User: I have a nanobody designed against TusD, a sulfurtransferase complex subunit from Buchnera aphidicola.

Target sequence: MKFTIIVSSGIEKQGLISAYLFSYHLLKLKHKLIGVFFYSEGVLNSNSMILKKEKKLDVICKWEFLSNKFHFPLHICSNAGLRKGILSNVDAGILGFQEGNLRNSFQYSGLSEWFALVSKCDRMIHF

Starting nanobody: QVQLVESGGGLVQSGDSLRLSCTASGRTSSIIMMGWYRQAPGKRRELVADIFENGITLYADSVKGRFTISRDNTKDTVYLQMNSLKPEDTAVYYCNAIDEDYLPEYWGKGTQVTVSS

Here is the predicted structure of the unmutated complex.
Amino acid sequence: MKFTIIVSSGIEKQGLISAYLFSYHLLKLKHKLIGVFFYSEGVLNSNSMILKKEKKLDVICKWEFLSNKFHFPLHICSNAGLRKGILSNVDAGILGFQEGNLRNSFQYSGLSEWFALVSKCDRMIHF
Amino acid sequence: QVQLVESGGGLVQSGDSLRLSCTASGRTSSIIMMGWYRQAPGKRRELVADIFENGITLYADSVKGRFTISRDNTKDTVYLQMNSLKPEDTAVYYCNAIDEDYLPEYWGKGTQVTVSS
């Protein structure tokens, strides 16, 4: 079964950890995860400049490890990301900053990527 | 700390039903997932079913359509309704809970389910 996970939960919210655990368990059951899409407050999780608090920020590293191991993308909504101050290196350069704050393993995505995920998955789960 | 107490295991015949329950006590407001694992003799522990704080469930294919996980949020109790039991369902069933802090997984002591042919 093919899953898409939608994350709107921000930093330090239960929904972020629940989404990770659901993703981990579905992969253990040999389902396919075609992507994880962060939007609304969820885009803040892609900020590379958040000062680490022990344990809570480790969840993002666990997401990145899982994404790399099982080969699924971590998308962030580009409009929500930009509106909340999450910049790629390209956008940062255009705006006159030396570097962006989008974590390397996350990618900006728009409506076309979102529609592709929706059209290809059997189930879409929102956290 | 959270403690998990299972009940409802036993010896039954093939085709019978059982209902397992697991009650969480202690600091339970931060639990984000509860679930059931099982371990048959000589096999590794396997996931049977999960239920998340938003009500979403996940089942192993071997039990899908026969088992139903549910939760009574007012009592911090999770249930596993097991219908159409088969001898291959024979195992120790463990309740599991995961906190929002993620590090301590909580496990019950397990309850034996034996299905005779």
């Amino acid at each position: 079964m093919k899953f898409t996970i939608i994350v709107s939960s921000g930093i330090e919210k239960q929904g972020l950890i629940s989404a990770y655990l659901f993703s981990y368990h579905l992969l253990k059951l040999k389902h396919k995860l075609i992507g994880v899409f962060f939007y609304s407050e969820g885009v803040l999780n892609s900020n590379s400049m958040i000062l680490k608090k022990e344990k809570k920020l480790d969840v993002i590293c666990k997401w990145e490890f899982l994404s790399n191991k099982f080969h699924f993308p971590l998308h962030i909504c580009s409009n929500a990301g930009l509106r909340k101050g999450i910049l790629s290196n390209v956008d940062a350069g255009i705006l006159g900053f030396q570097e962006g704050n989008l974590r390397n393993s996350f990618q900006y995505s728009g409506l076309s990527e979102w529609f592709a995920l929706v059209s290809k998955c059997d189930r879409m789960i929102h956290f | 700390q959270v403690q998990l107490v299972e009940s409802g295991g036993g010896l039954v015949q093939s085709g019978d039903s059982l209902r397992l329950s697991c009650t969480a006590s202690g600091r339970t407001s931060s639990i984000i997932m509860m679930g059931w694992y099982r371990q048959a003799p000589g096999k590794r522990r396997e996931l049977v079913a999960d239920i998340f704080e938003n009500g979403i469930t996940l089942y192993a294919d071997s039990v899908k359509g026969r088992f139903t996980i549910s939760r009574d949020n007012t009592k911090d109790t999770v249930y596993l309704q097991m219908n159409s039991l088969k001898p291959e369902d024979t195992a120790v069933y463990y309740c599991n809970a995961i906190d929002e802090d993620y590090l301590p997984e909580y496990w019950g002591k397990g309850t034996q389910v034996t299905v005779s042919s």

How does it sit?

Reply: All structures and binding outcomes here are computed, not measured. Numbering runs sequentially along each chain, without an antibody scheme.

The nanobody lies along a target helix spanning Gln14 to Leu29. Its Ile32, in CDR1, covers Gln14, Ile17 and Leu21. From CDR2, Phe52, Ile56 and Leu58 gather around the target's Phe22, while Asp50 hydrogen-bonds to His25. CDR3 reaches Gln14 and Leu21.

User: What happens if the binder takes Ser30 to Phe, Ile32 to His and Phe52 to Asp?

Reply: Ser30 has no lasting contact, Ile32 covers that Gln14 patch, and Phe52 lies against the target's Ser18, Leu21 and Phe22. By the model, the variant is less likely to bind, so the start remains the working design. No reliable placement emerges. Putting polar side chains on a greasy surface may be the cause, but the mutations cannot be separated.

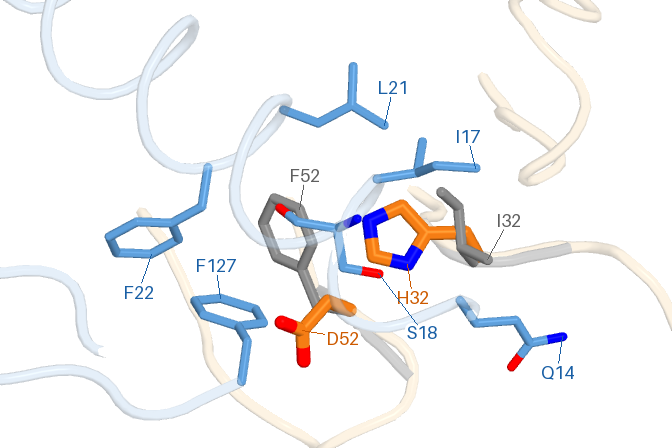
Ile32 to His and Phe52 to Asp, overlaid on the earlier pose near Ile17, Leu21 and Phe22, with old side chains gray, new ones orange and target residues blue. Here and below, any dashes link polar atoms that lie close in one sampled model; the text follows the consensus of the predictions, so the two can differ.

User: What about Asp50 to Leu, Tyr59 to Trp and Tyr102 to Arg?

Reply: Asp50 bonds to the target's His25, Tyr59 grazes Leu29, and CDR3's Tyr102 rests on Tyr20, Leu21 and Lys62. This step makes binding far more likely in the model, and all three mutations enter the working design. Leu50 now nestles against His25, while Trp59 and Arg102 only skim the target. Leucine may spare the cost of burying a charge, though its share is not isolated.

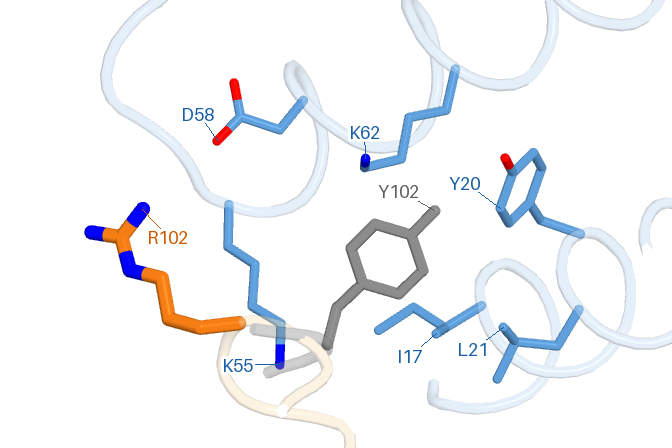
Tyr102 to Arg, with the target's Tyr20, Leu21, Lys55 and Lys62.

User: And Thr57 to Tyr?

Reply: Thr57, in CDR2, only brushes the target's Phe22 and Arg123. The model rates the variant much less likely to bind, so threonine stays. Tyrosine makes the same faint contacts, which leaves the drop unexplained.

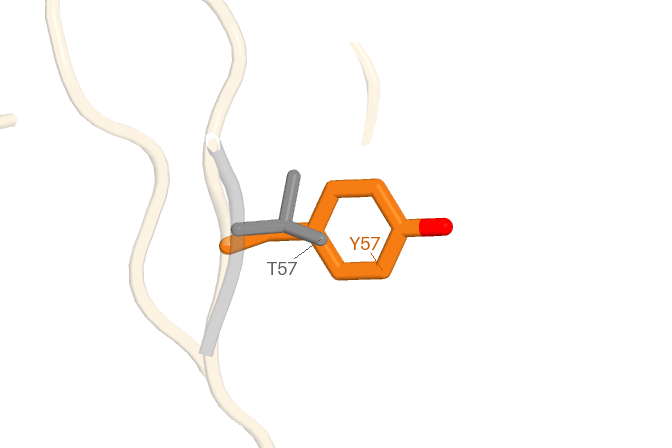
Thr57 to Tyr, with no target residue near enough to draw.

User: Suppose we combine Asn54 to Ser, Glu100 to Tyr and Arg102 to Asp.

Reply: Asn54 skims the target's His126 and Phe127, Glu100 hydrogen-bonds to Gln14, and Arg102 grazes Lys55. The predicted chance of binding is about the same, and nothing is carried forward. Tyr100 lies against Gln14 and Ile17 and bonds to the backbone of Glu12, but the binder's Glu53 loses Gln14 and Ser18. Gains and losses may cancel.

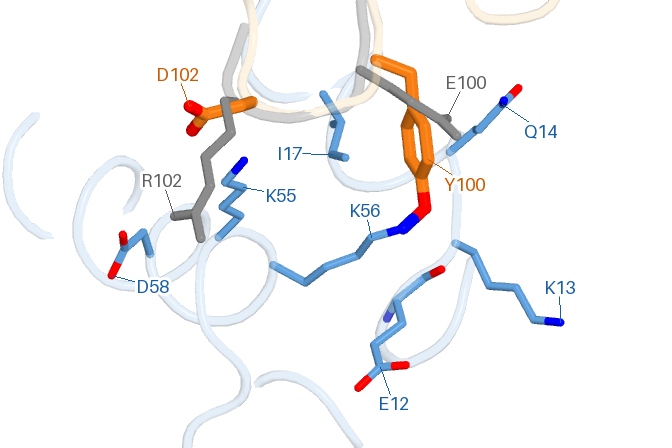
Glu100 to Tyr and Arg102 to Asp, with the target's Glu12, Gln14, Ile17 and Lys55.

User: How about Thr57 to Ser with Ile98 to Phe?

Reply: Thr57 lightly meets the target's Phe22 and Arg123, and Ile98, in CDR3, leans on Leu21. Binding becomes far less likely by the model, and both mutations are dropped. Phe98 still reaches Leu21, but the binder's Leu103 loses that residue and Ile56 loses Phe127. The ring may displace its neighbors, or threonine's branched shape may support CDR2.

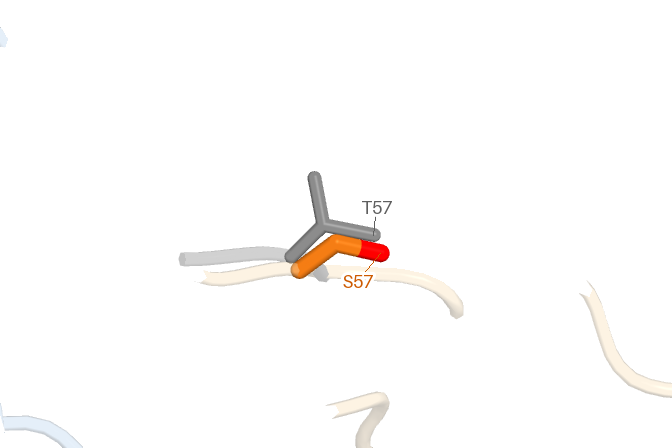
Thr57 to Ser, with no target residue within drawing range.

User: What do Glu100 to Ile and Pro104 to Asp do?

Reply: In CDR3, Glu100 bonds to the target's Gln14, while Pro104 has no regular partner. Together the mutations make the nanobody more likely to bind, by the model, and both join the working design. Ile100 covers Gln14 and Ile17, Asp104 forms a salt bridge with Lys56, and Arg102 gains a backbone hydrogen bond to that lysine. Added nonpolar contact and charge pairing could both contribute.

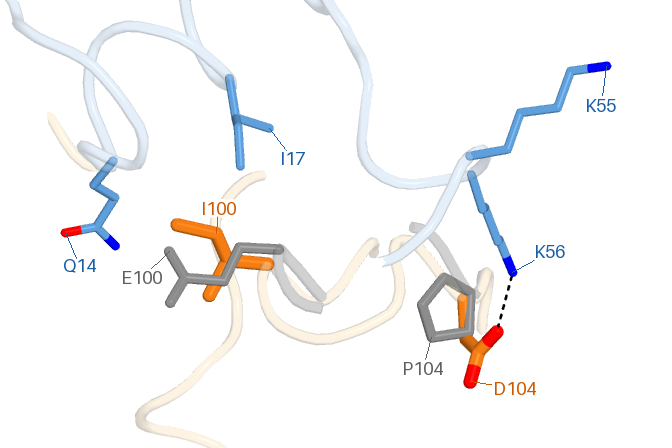
Glu100 to Ile and Pro104 to Asp, with the target's Gln14, Ile17 and Lys56.

User: And Arg102 to His?

Reply: Arg102 has that backbone bond to the target's Lys56. The model finds binding about equally likely, so arginine is retained. Histidine keeps the bond, which suggests it depends little on the side chain.

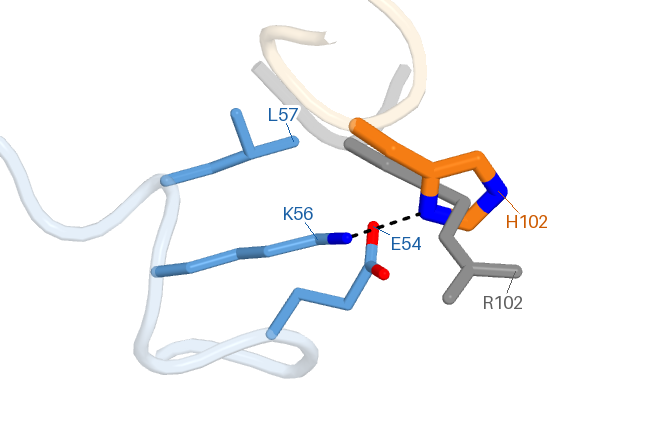
Arg102 to His, with the target's Glu54, Lys56 and Leu57.

User: Does Asp101 to Ser matter?

Reply: This CDR3 aspartate just grazes the target's Leu57. The modelled likelihood of binding is essentially unchanged, and Asp101 stays. Serine touches Leu57 just as lightly, so the charge seems to contribute little.

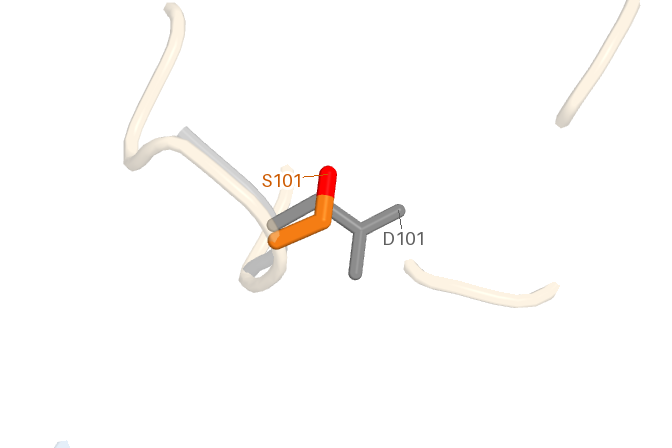
Asp101 to Ser, with no target residue close enough to show.

User: What about Leu58 to Phe?

Reply: Leu58 sits among the target's Phe22, His25, Leu26 and Leu29. With phenylalanine, the design is predicted to be much less likely to bind, so leucine remains. The ring keeps those partners and adds His31, but the binder's Ile32 loses Ser18, Met33 loses His25 and Leu47 loses Leu29. Its bulk probably shifts the nanobody along the helix or lifts it away.

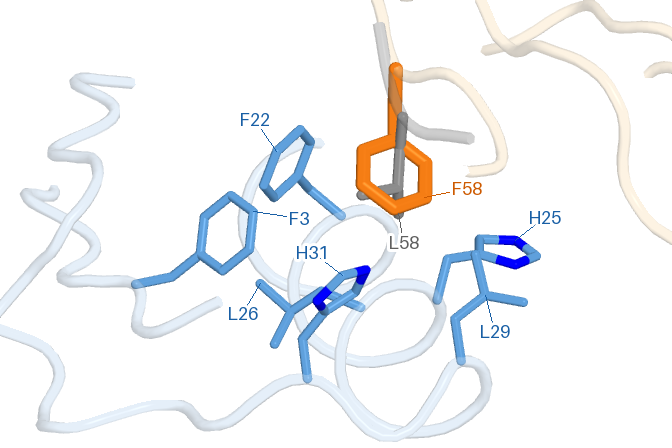
Leu58 to Phe, with the target's Phe22, His25, Leu26, Leu29 and His31.

User: And Phe52 to Leu?

Reply: Phe52 lies across the target's Ser18, Leu21 and Phe22. The model judges this variant more likely to bind, and it becomes the working design. Leu52 contacts Phe22 and Phe127. Elsewhere, framework Tyr37 hydrogen-bonds to Lys28, Leu58 reaches Phe3, and Trp59 makes a backbone bond with His31. A smaller, still nonpolar side chain may let the whole face settle closer.

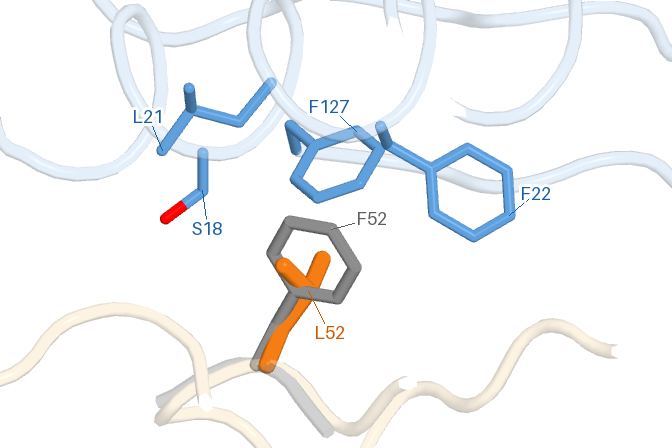
Phe52 to Leu, with the target's Ser18, Leu21, Phe22 and Phe127.

User: What if CDR3 reverts, with Ile100 to Glu, Arg102 to Tyr and Asp104 to Pro?

Reply: Ile100 covers the target's Gln14 and Ile17. Arg102 now pairs with Glu54 besides bonding to Lys56, and Asp104 pairs with Lys56. The reverted design is far less likely to bind, according to the model, and is set aside. Glu100 bonds to Gln14, but Tyr102 and Pro104 find no stable partners, and Tyr37 loses Lys28. The loop has plausibly lost its anchoring.

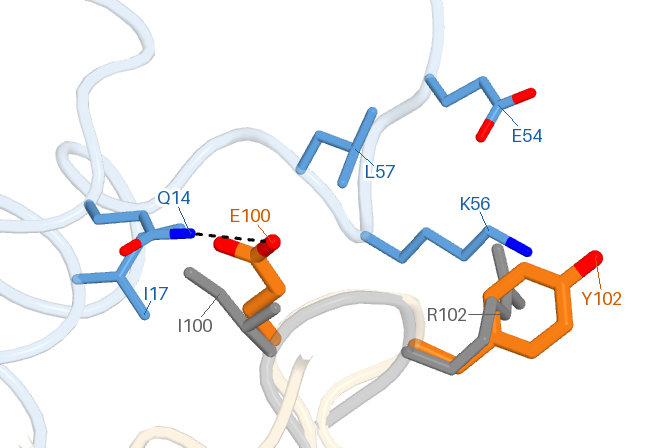
Arg102 to Tyr and Ile100 to Glu, with the target's Gln14, Ile17, Glu54 and Lys56.

User: How do Leu58 to Ile, Arg102 to Tyr and Asp104 to Leu fare?

Reply: Leu58 fills the patch from the target's Phe3 and Phe22 to Leu29, while the other two form the salt bridges to Glu54 and Lys56. Binding is less likely in the model, so the working design stands. Ile58 trades His25 for His31, Tyr102 rests against Lys55, and Leu104 makes no lasting contact. The missing charge pairs or isoleucine's different branching could be responsible.

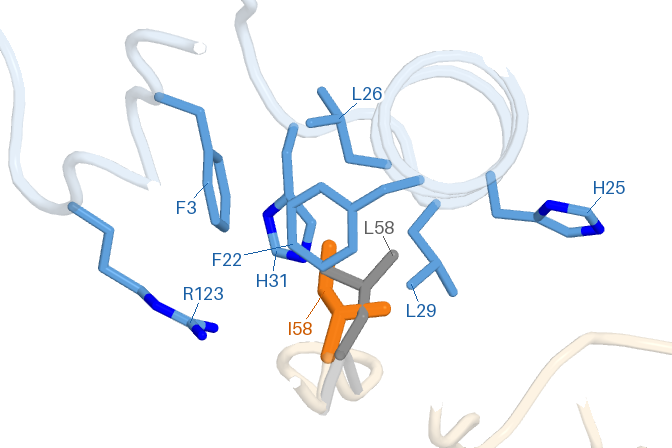
Leu58 to Ile, with the target's Phe3, Phe22, His25, Leu26 and His31.

User: What about Met33 to Asn?

Reply: Met33, in CDR1, presses against the target's His25. The model makes this mutant much less likely to bind, so methionine is kept. Asn33 merely brushes Leu21, and the Tyr37 bond to Lys28 disappears. Asparagine is probably too short and polar to replace methionine against the histidine ring.

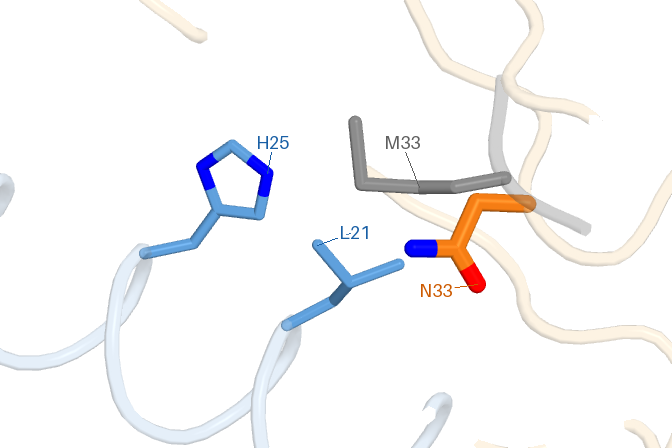
Met33 to Asn, with the target's Leu21 and His25.

User: And Leu58 to Ser, Arg102 to Lys and Asp104 to Glu?

Reply: Leu58 occupies its largely nonpolar patch, and Arg102 and Asp104 pair with the target's Glu54 and Lys56. The result is less likely to bind, by the model, and is not adopted. Ser58 retains only Phe22. Lys102 lies against Lys56, and both salt bridges vanish although the charges are preserved. Side-chain geometry may matter, but so may the space serine leaves empty.

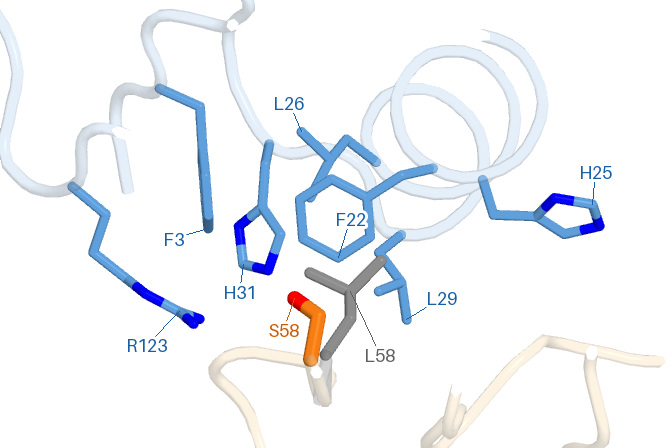
Leu58 to Ser, with the target's Phe3, Phe22, His25, Leu26 and Leu29.

User: What about Trp59 to Tyr with Asp104 to Pro?

Reply: Trp59 rests on the target's Arg123 and makes a backbone bond with His31, while Asp104 pairs with Lys56. The model finds binding less likely, so neither mutation is kept. Tyr59 only skims Leu29, and Pro104 has no steady partner. The binder's Thr57 loses a backbone bond to Arg123, and its Lys64 approaches that like-charged arginine. Either mutation might loosen the fit.

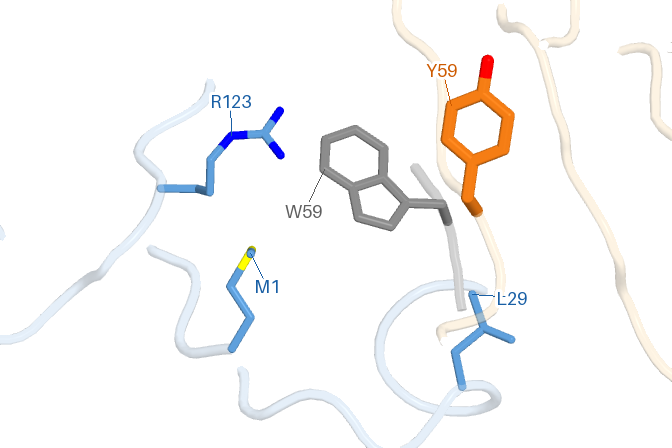
Trp59 to Tyr, with the target's Met1, Leu29 and Arg123.

User: Which design comes out best overall?

Reply: It is the one carrying Leu50, Leu52, Trp59, Ile100, Arg102 and Asp104. By the model it is far more likely to bind than the start, and its interface is confidently predicted.

Final nanobody: QVQLVESGGGLVQSGDSLRLSCTASGRTSSIIMMGWYRQAPGKRRELVALILENGITLWADSVKGRFTISRDNTKDTVYLQMNSLKPEDTAVYYCNAIDIDRLDEYWGKGTQVTVSS

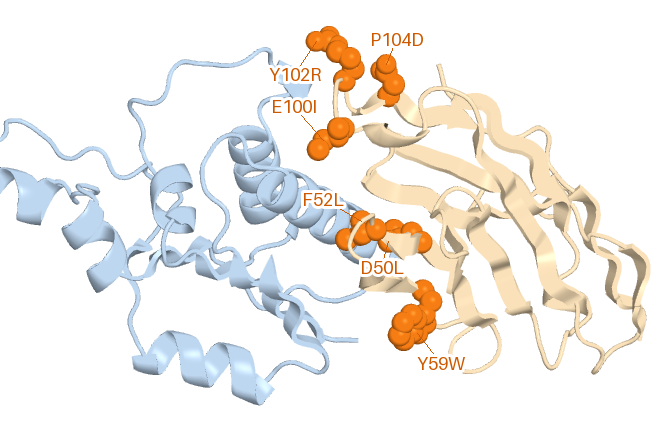
The whole final complex, with the target pale blue, the binder pale orange and side chains that differ from the start as orange spheres.

User: So what does this target want from a binder?

Reply: The predictions favor nonpolar side chains of moderate size along the target helix. The binder's Ile32, Ile98 and Ile100 cover the stretch from Gln14 to Leu21, Met33 and Leu50 meet His25, and Leu52, Ile56 and Leu58 surround Phe22. Single mutations support methionine over asparagine at 33, and leucine over phenylalanine at 52 and 58.

At the edges, the predictions favor Trp59 beside the target's Arg123 and Asp104 opposite Lys56, though both were only changed alongside other positions. Arg102 can pair with Glu54, but histidine did about as well there, and position 101 tolerates serine.

They disfavor a bulky ring at 58, a short polar residue at 33, tyrosine in place of Thr57, and combinations that strip away CDR3's salt bridges.